# Tuning a minibinder against a CopG domain protein

The starting design is a 63-residue, three-helix minibinder that rests its first and third helices against the target, a ribbon-helix-helix CopG domain-containing protein.

Starting binder: SPPLTEEEIDDVAAAIELIAIVAEGKAELVSAEEFEELLKESGFSPEDTRELTSLFRALRAAQ

Target: METALSLPATTKKEIEALIRAGYYSSKSDAVKDAFRILFDTKPALKLASAIELYRTREVSLSKAAEIAGMNIEDFKHMLSDRGIKREIKPDTNINNKVKEILEWRG

Co-folded model of the target and the binder:
């Protein structure tokens, strides 16, 4: 009875080896690549993460489609089919600017 | 450009450990705030901290 290493553990070893071999010039690039490798090995997680990034306004619609590996029309259709809507957030910069203008005039 | 130092390798390894825990379906063990704090304590730039924490949050929510 043998236990194989999990994909996340294999990914960790692979990234550490690449770091020691000098493949990364920054630690941020190394961590980003760990996410990339993870998503390449788990396509369902890639799609779910792209949807969440879009829904929470972390990325544009076109960027989310790119992350999901889908063309933008198929991604939009998939969002509609699943009833996924973007979160509504007020623009605090515009609200602050309006408050400044009203105070200045008033 | 110079290779990453042993300390920088340790910083990356720690971040990957938290990613792996969530990717294995154990998201309850690591909050996005804990991941963000690790990056800040490890000296990641504010821009990189925000971007990486957003990816981590999305990963947690995808579970």
């Amino acid at each position: 009875m043998e236990t194989a290493l999990s994909l996340p553990a294999t990914t960790k070893k692979e990234i550490e080896a690449l770091i020691r071999a000098g493949y990364y010039s920054s630690k941020s690039d190394a961590v980003k690549d760990a996410f990339r490798i993870l998503f390449d090995t788990k396509p369902a997680l890639k799609l779910a993460s792209a949807i969440e990034l879009y829904r929470t306004r972390e990325v544009s619609l076109s960027k989310a489609a790119e992350i999901a590996g889908m063309n933008i029309e198929d991604f939009k259709h998939m969002l509609s089919d699943r009833g996924i809507k973007r979160e509504i957030k007020p623009d605090t910069n515009i609200n602050n600017k309006v408050k400044e203008i009203l105070e200045w005039r008033g | 450009s110079p290779p990453l130092t042993e300390e920088e390798i340790d910083d990356v390894a720690a971040a990957i450990e938290l990613i792996a825990i969530v990717a294995e379906g154990k998201a309850e063990l690591v909050s996005a705030e804990e991941f963000e704090e690790l990056l800040k304590e490890s000296g990641f730039s504010p821009e990189d901290t925000r971007e990486l924490t957003s990816l981590f949050r999305a990963l947690r929510a995808a579970q």

On binder helix 1, V12, I16 and I19 cover a largely hydrophobic surface that includes target I15, V31, A34 and F35. The binder's loop residue F44 lies against target K27, S28 and V31. On helix 3, L52, L55 and F56 gather around target F35, and salt bridges border these contacts.

All structures and binding effects here are computed estimates that would need experimental confirmation. Each round makes replacements in the incumbent, the best binder so far.

## Round 1

Does E6->D reduce the binder's affinity for the target? No, predicted affinity stays about the same. The shorter acid on helix 1 loses its salt bridge to target R20, and binder I9 also loses touch with that arginine. These contacts appear dispensable. The starting design remains the incumbent.

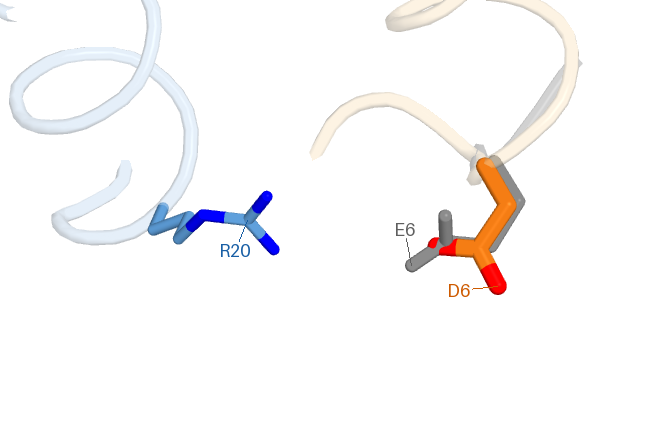
E6->D near target R20, with the old side chain in gray, the new in orange and the target residue in blue. Dashes in these pictures mark polar contacts in a single prediction; only those that persist from model to model count as bonds in the text.

## Round 2

How do E6->P and I21->T affect binding? Neutrally: modelled binding is essentially unaltered. Proline gives up the bridge to target R20, while position 21 makes no steady contact before or after. Binder L4 shifts from target I19 toward target Y24 and S25, suggesting an adaptable edge. Neither replacement is kept.

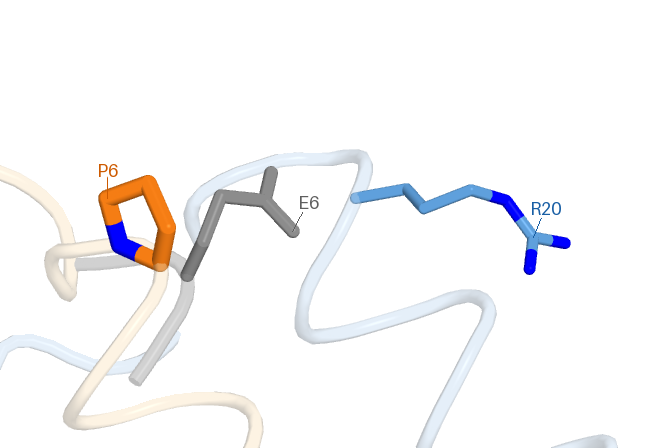
E6->P beside target R20.

## Round 3

Is the variant with E47->D and S54->A a stronger or weaker binder than the incumbent? Neither; it is predicted to be about on par. On helix 3, position 47 has no steady partner either way. A54 still leans on target E58 without serine's hydrogen bond, so that bond seems to add little. The incumbent stands.

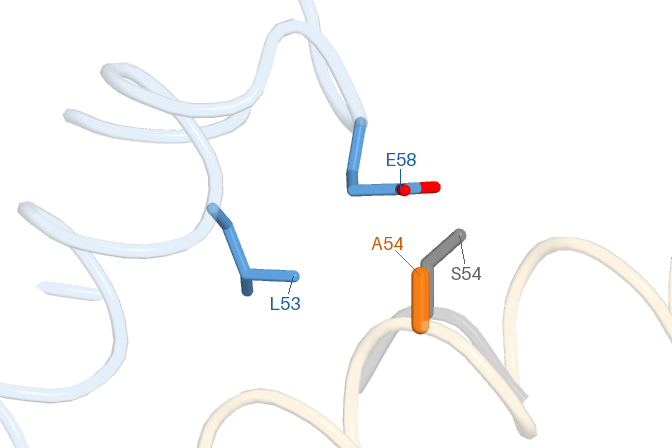
S54->A with target L53 and E58.

## Round 4

Does A62->I strengthen, weaken or preserve binding? It weakens it, by the computed estimate. At the end of helix 3, isoleucine keeps alanine's contact with target A48 and adds target L45. However, hydrogen bonds from binder A23 to target K42 and binder S54 to target E58 disappear. The extra bulk may nudge the binder out of position, so alanine stays.

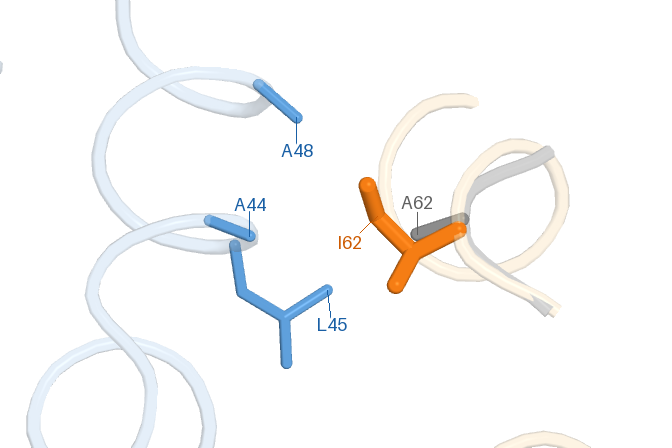
A62->I near target A44, L45 and A48, with the old binder laid onto the new pose.

## Round 5

Would A13->E and E17->D compromise the binder's hold? Unlikely; the predicted hold is much the same. On helix 1, E13 rests against target K12, which alanine only grazes, but approaches the like charge of target E16. D17 keeps the salt bridge to target K12 with less packing. Gains and costs may cancel, and neither replacement is adopted.

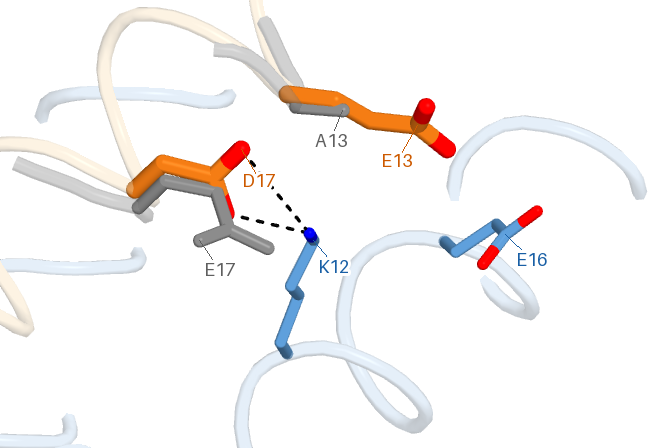
A13->E and E17->D with target K12 and E16.

## Round 6

Is the combination of D11->S, I19->E and L55->Y an upgrade? No, it is a large predicted downgrade, with no reliable bound structure. In the incumbent, D11 pairs with target K27, while I19 and L55 touch target F35. Putting a charge and a larger, more polar ring against that hydrophobic patch could be costly, as could losing the salt bridge. The causes cannot be separated, and all three are dropped.

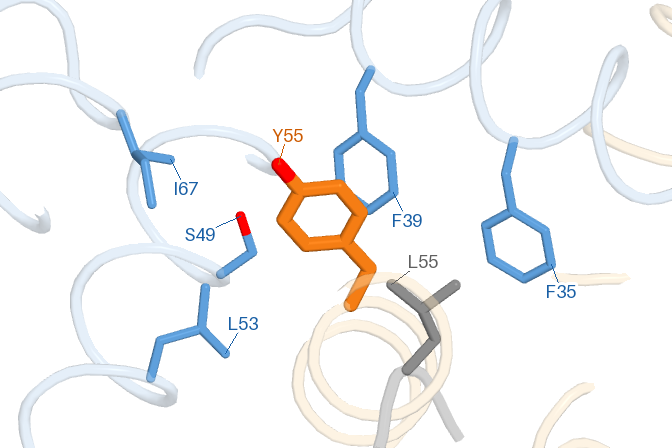
L55->Y among target F35, F39, S49, L53 and I67.

## Round 7

Do I16->Q, F44->T and L55->W reduce affinity? Yes, predicted affinity falls sharply, and the binder's placement becomes uncertain. Binder I16 normally meets target K12, I15 and A34, and F44 covers target V31. Polar replacements plausibly erode this packing, while tryptophan may crowd target F35. No single culprit is isolated, and the incumbent stays.

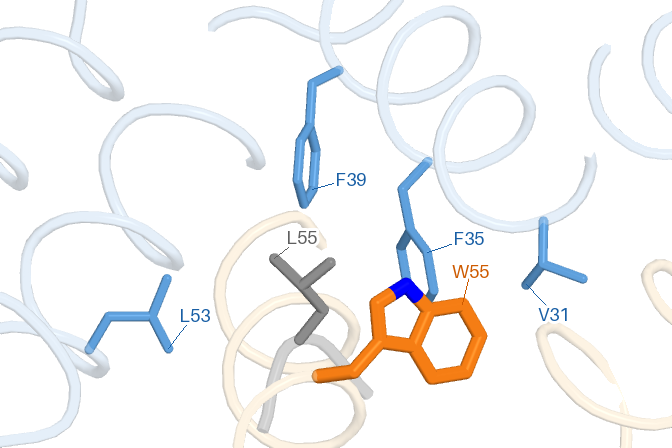
L55->W laid onto the earlier design's pose, near target V31, F35, F39 and L53.

## Round 8

What is the effect of I19->V on binding? Neutral: computed binding hardly changes. Valine is one carbon smaller but still reaches target F35 from helix 1, suggesting that a slightly smaller hydrophobic group suffices. The incumbent keeps isoleucine.

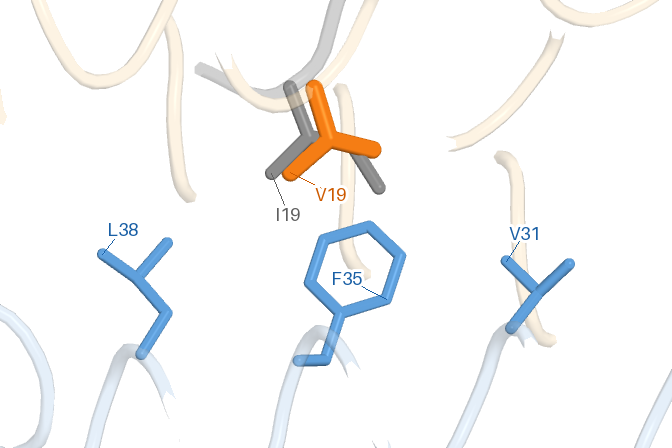
I19->V with target V31, F35 and L38.

## Round 9

Is the variant with E8->Q, R57->Y and A58->N stronger or weaker than the incumbent? Weaker, as predicted. Q8 still touches target K27, but Y57 loses the salt bridge to target E58, and N58 gives up alanine's seat against target S49, E52 and L53. Binder S54 and A61 lose contacts too, suggesting that this end of helix 3 loosens. The set is discarded.

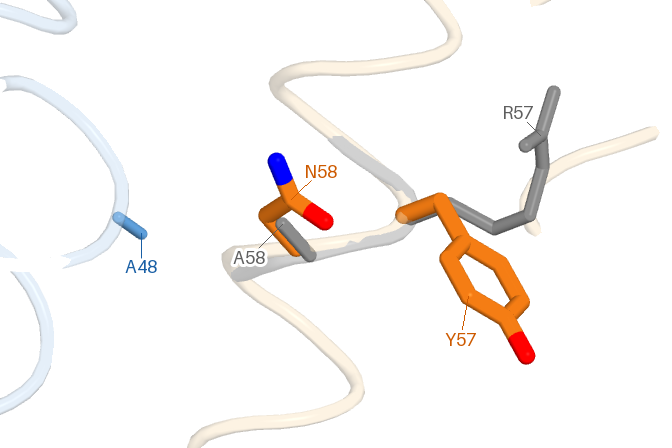
A58->N and R57->Y near target A48, with the old binder laid onto the new pose.

## Round 10

Does F44->I strengthen, weaken or preserve binding? It strengthens it, by the computed estimate. The smaller loop residue keeps target K27 but loses steady contact with target S28 and V31. Other contacts also lapse, including binder E51's bridge to target K32, so the contacts do not explain the gain. F44->I enters the incumbent.

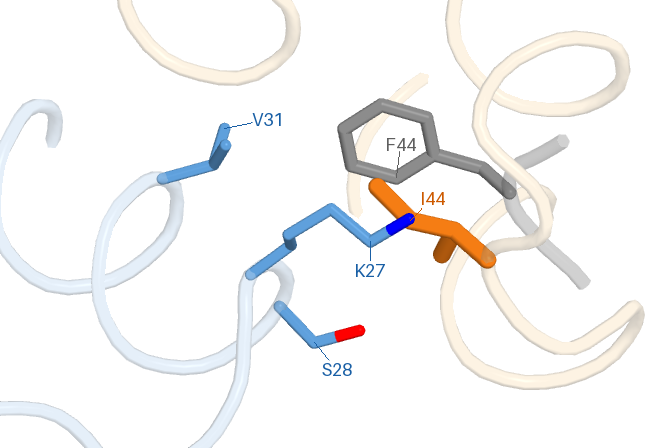
F44->I beside target K27, S28 and V31.

## Round 11

Would I9->W and D48->W compromise the hold? Yes, the predicted hold suffers severely, and no dependable complex emerges. Binder I9 originally sits against target I19 and R20, while D48 hydrogen-bonds to target S28 and pairs with target K32. Tryptophan cannot supply that charge and may be too large at either site. Both replacements are rejected.

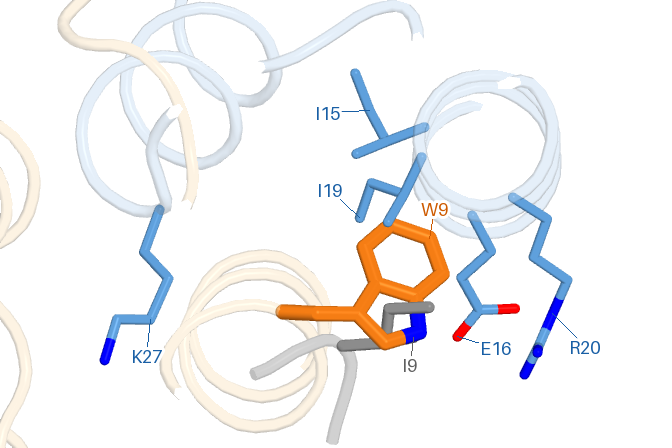
I9->W laid onto the earlier design's pose, near target I15, E16, I19, R20 and K27.

## Round 12

Is D10->R with A14->T an upgrade? Yes, a predicted upgrade. Neither helix 1 position previously has a steady partner. Now T14 hydrogen-bonds to target K12, binder E17 settles against the same lysine, and R10 brushes target K12 and E16. The new bond and a positive charge near target E16 could both help, though their shares are unknown. Both carry forward.

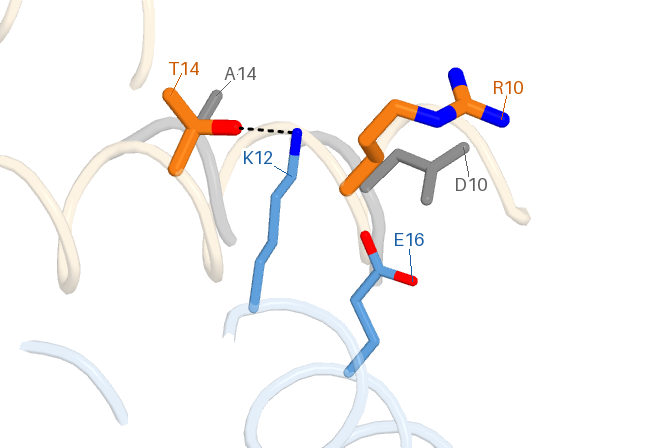
D10->R and A14->T with target K12 and E16.

## Round 13

Do V12->R, L52->F and L55->W reduce affinity? Yes, modelled affinity drops greatly. R12 hydrogen-bonds to the backbone of target K27 but abandons target I19. F52 adds target S28 and K32, and W55 trades target F39 for L53. Meanwhile, binder D48 loses its bridge to target K32, and binder F56 leaves target F35. The added bulk probably disturbs the fit despite the new contacts. None is kept.

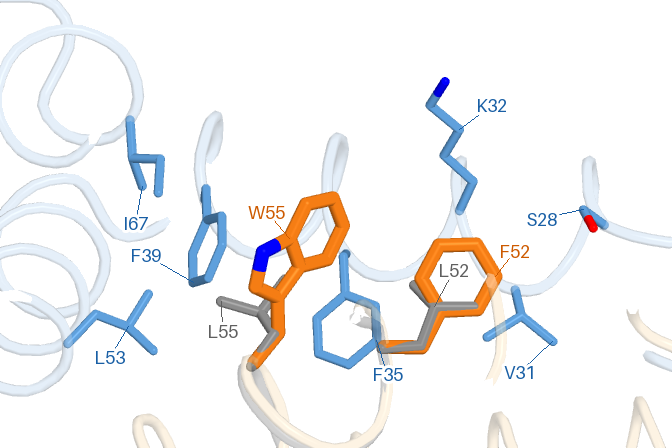
L52->F and L55->W among target S28, V31, K32, F35, F39, L53 and I67.

## Round 14

How do E8->N and I19->L affect binding? Neutrally: predicted binding is about unchanged. N8 loses a salt bridge to target K27, while L19 extends beyond target F35 to target A34 and L38. Binder A23 loses its backbone hydrogen bond to target K42. Broader packing may offset the polar losses, and the incumbent stands.

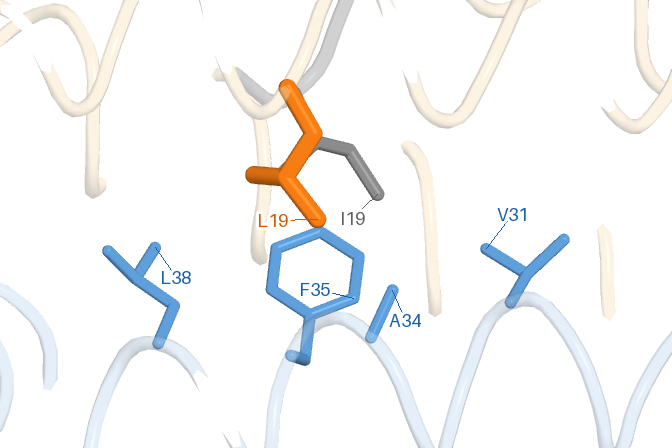
I19->L with target V31, A34, F35 and L38.

## Round 15

Is the variant with L4->P, G43->A and A58->G stronger or weaker than the incumbent? Stronger, according to the prediction. In the loops, position 4 still touches target K27 and position 43 still skims it. G58 only grazes target S49, E52 and L53, where alanine sits snugly. Elsewhere, binder E51 pairs with target K63, L52 gains target K32, and L55 trades target F39 for I67. Helix 3 may settle differently, but no single replacement can take the credit. All three are kept.

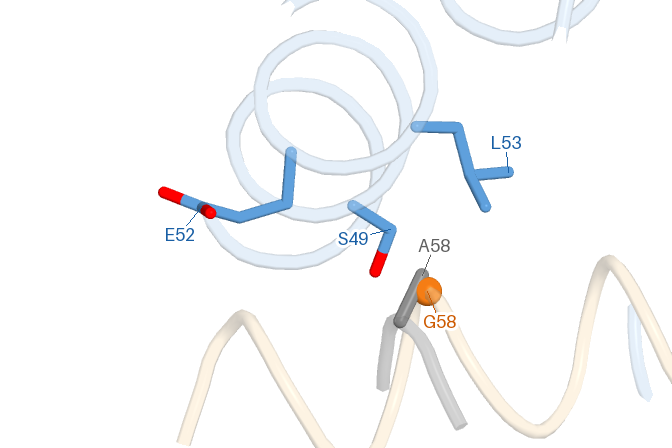
A58->G facing target S49, E52 and L53.

## Round 16

Do I19->V, F56->R and L59->Y strengthen, weaken or preserve binding? They weaken it greatly, by the computed estimate, leaving no trustworthy bound arrangement. In the incumbent, I19 and F56 meet target F35, and L59 meets target L38 and L45. Since valine alone is tolerated in round 8, suspicion falls on the charge and bulk introduced at 56 and 59. The incumbent stays.

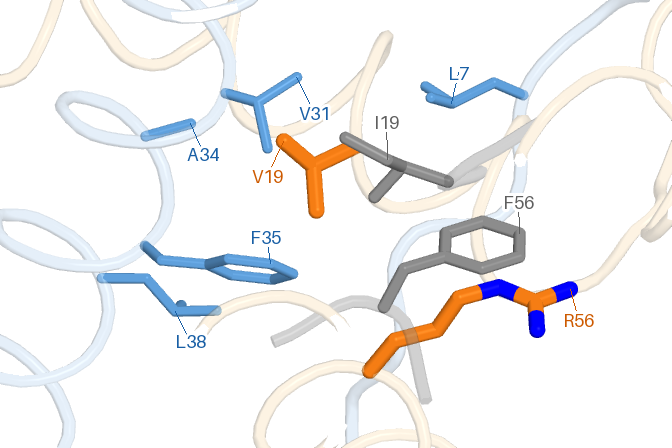
I19->V and F56->R near target L7, V31, A34, F35 and L38.

## What this target wants

The best design comes from round 15 and carries L4->P, D10->R, A14->T, G43->A, F44->I and A58->G. It is predicted to bind far better than the start, with a confidently modelled interface.

Final binder: SPPPTEEEIRDVATAIELIAIVAEGKAELVSAEEFEELLKESAISPEDTRELTSLFRGLRAAQ

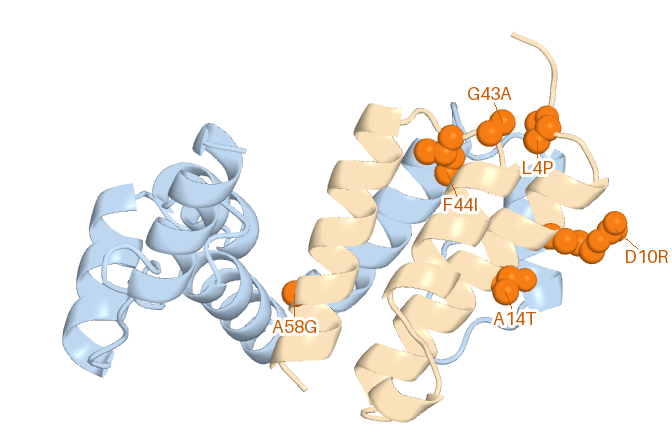
The final complex, with the target in pale blue, the binder in pale orange and side chains that differ from the start as orange spheres.

The predictions favor a hydrophobic core: binder I19, L52, L55 and F56 around target F35, V12 and I16 along the neighbouring surface, and L59 against target L38 and L45. Position 19 tolerates valine or leucine, and loop position 44 does better with isoleucine than phenylalanine.

Around that core, the favored design places T14 by target K12, D48 by target S28 and K32, E51 by target K63, and R57 by target E58, although none is tested alone. Binder E6's salt bridge and S54's hydrogen bond appear optional.

The predictions also favor small side chains at binder position 62 and, less certainly, 58. They disfavor combinations that put charges, polar groups or larger rings into the core, even when those make new contacts.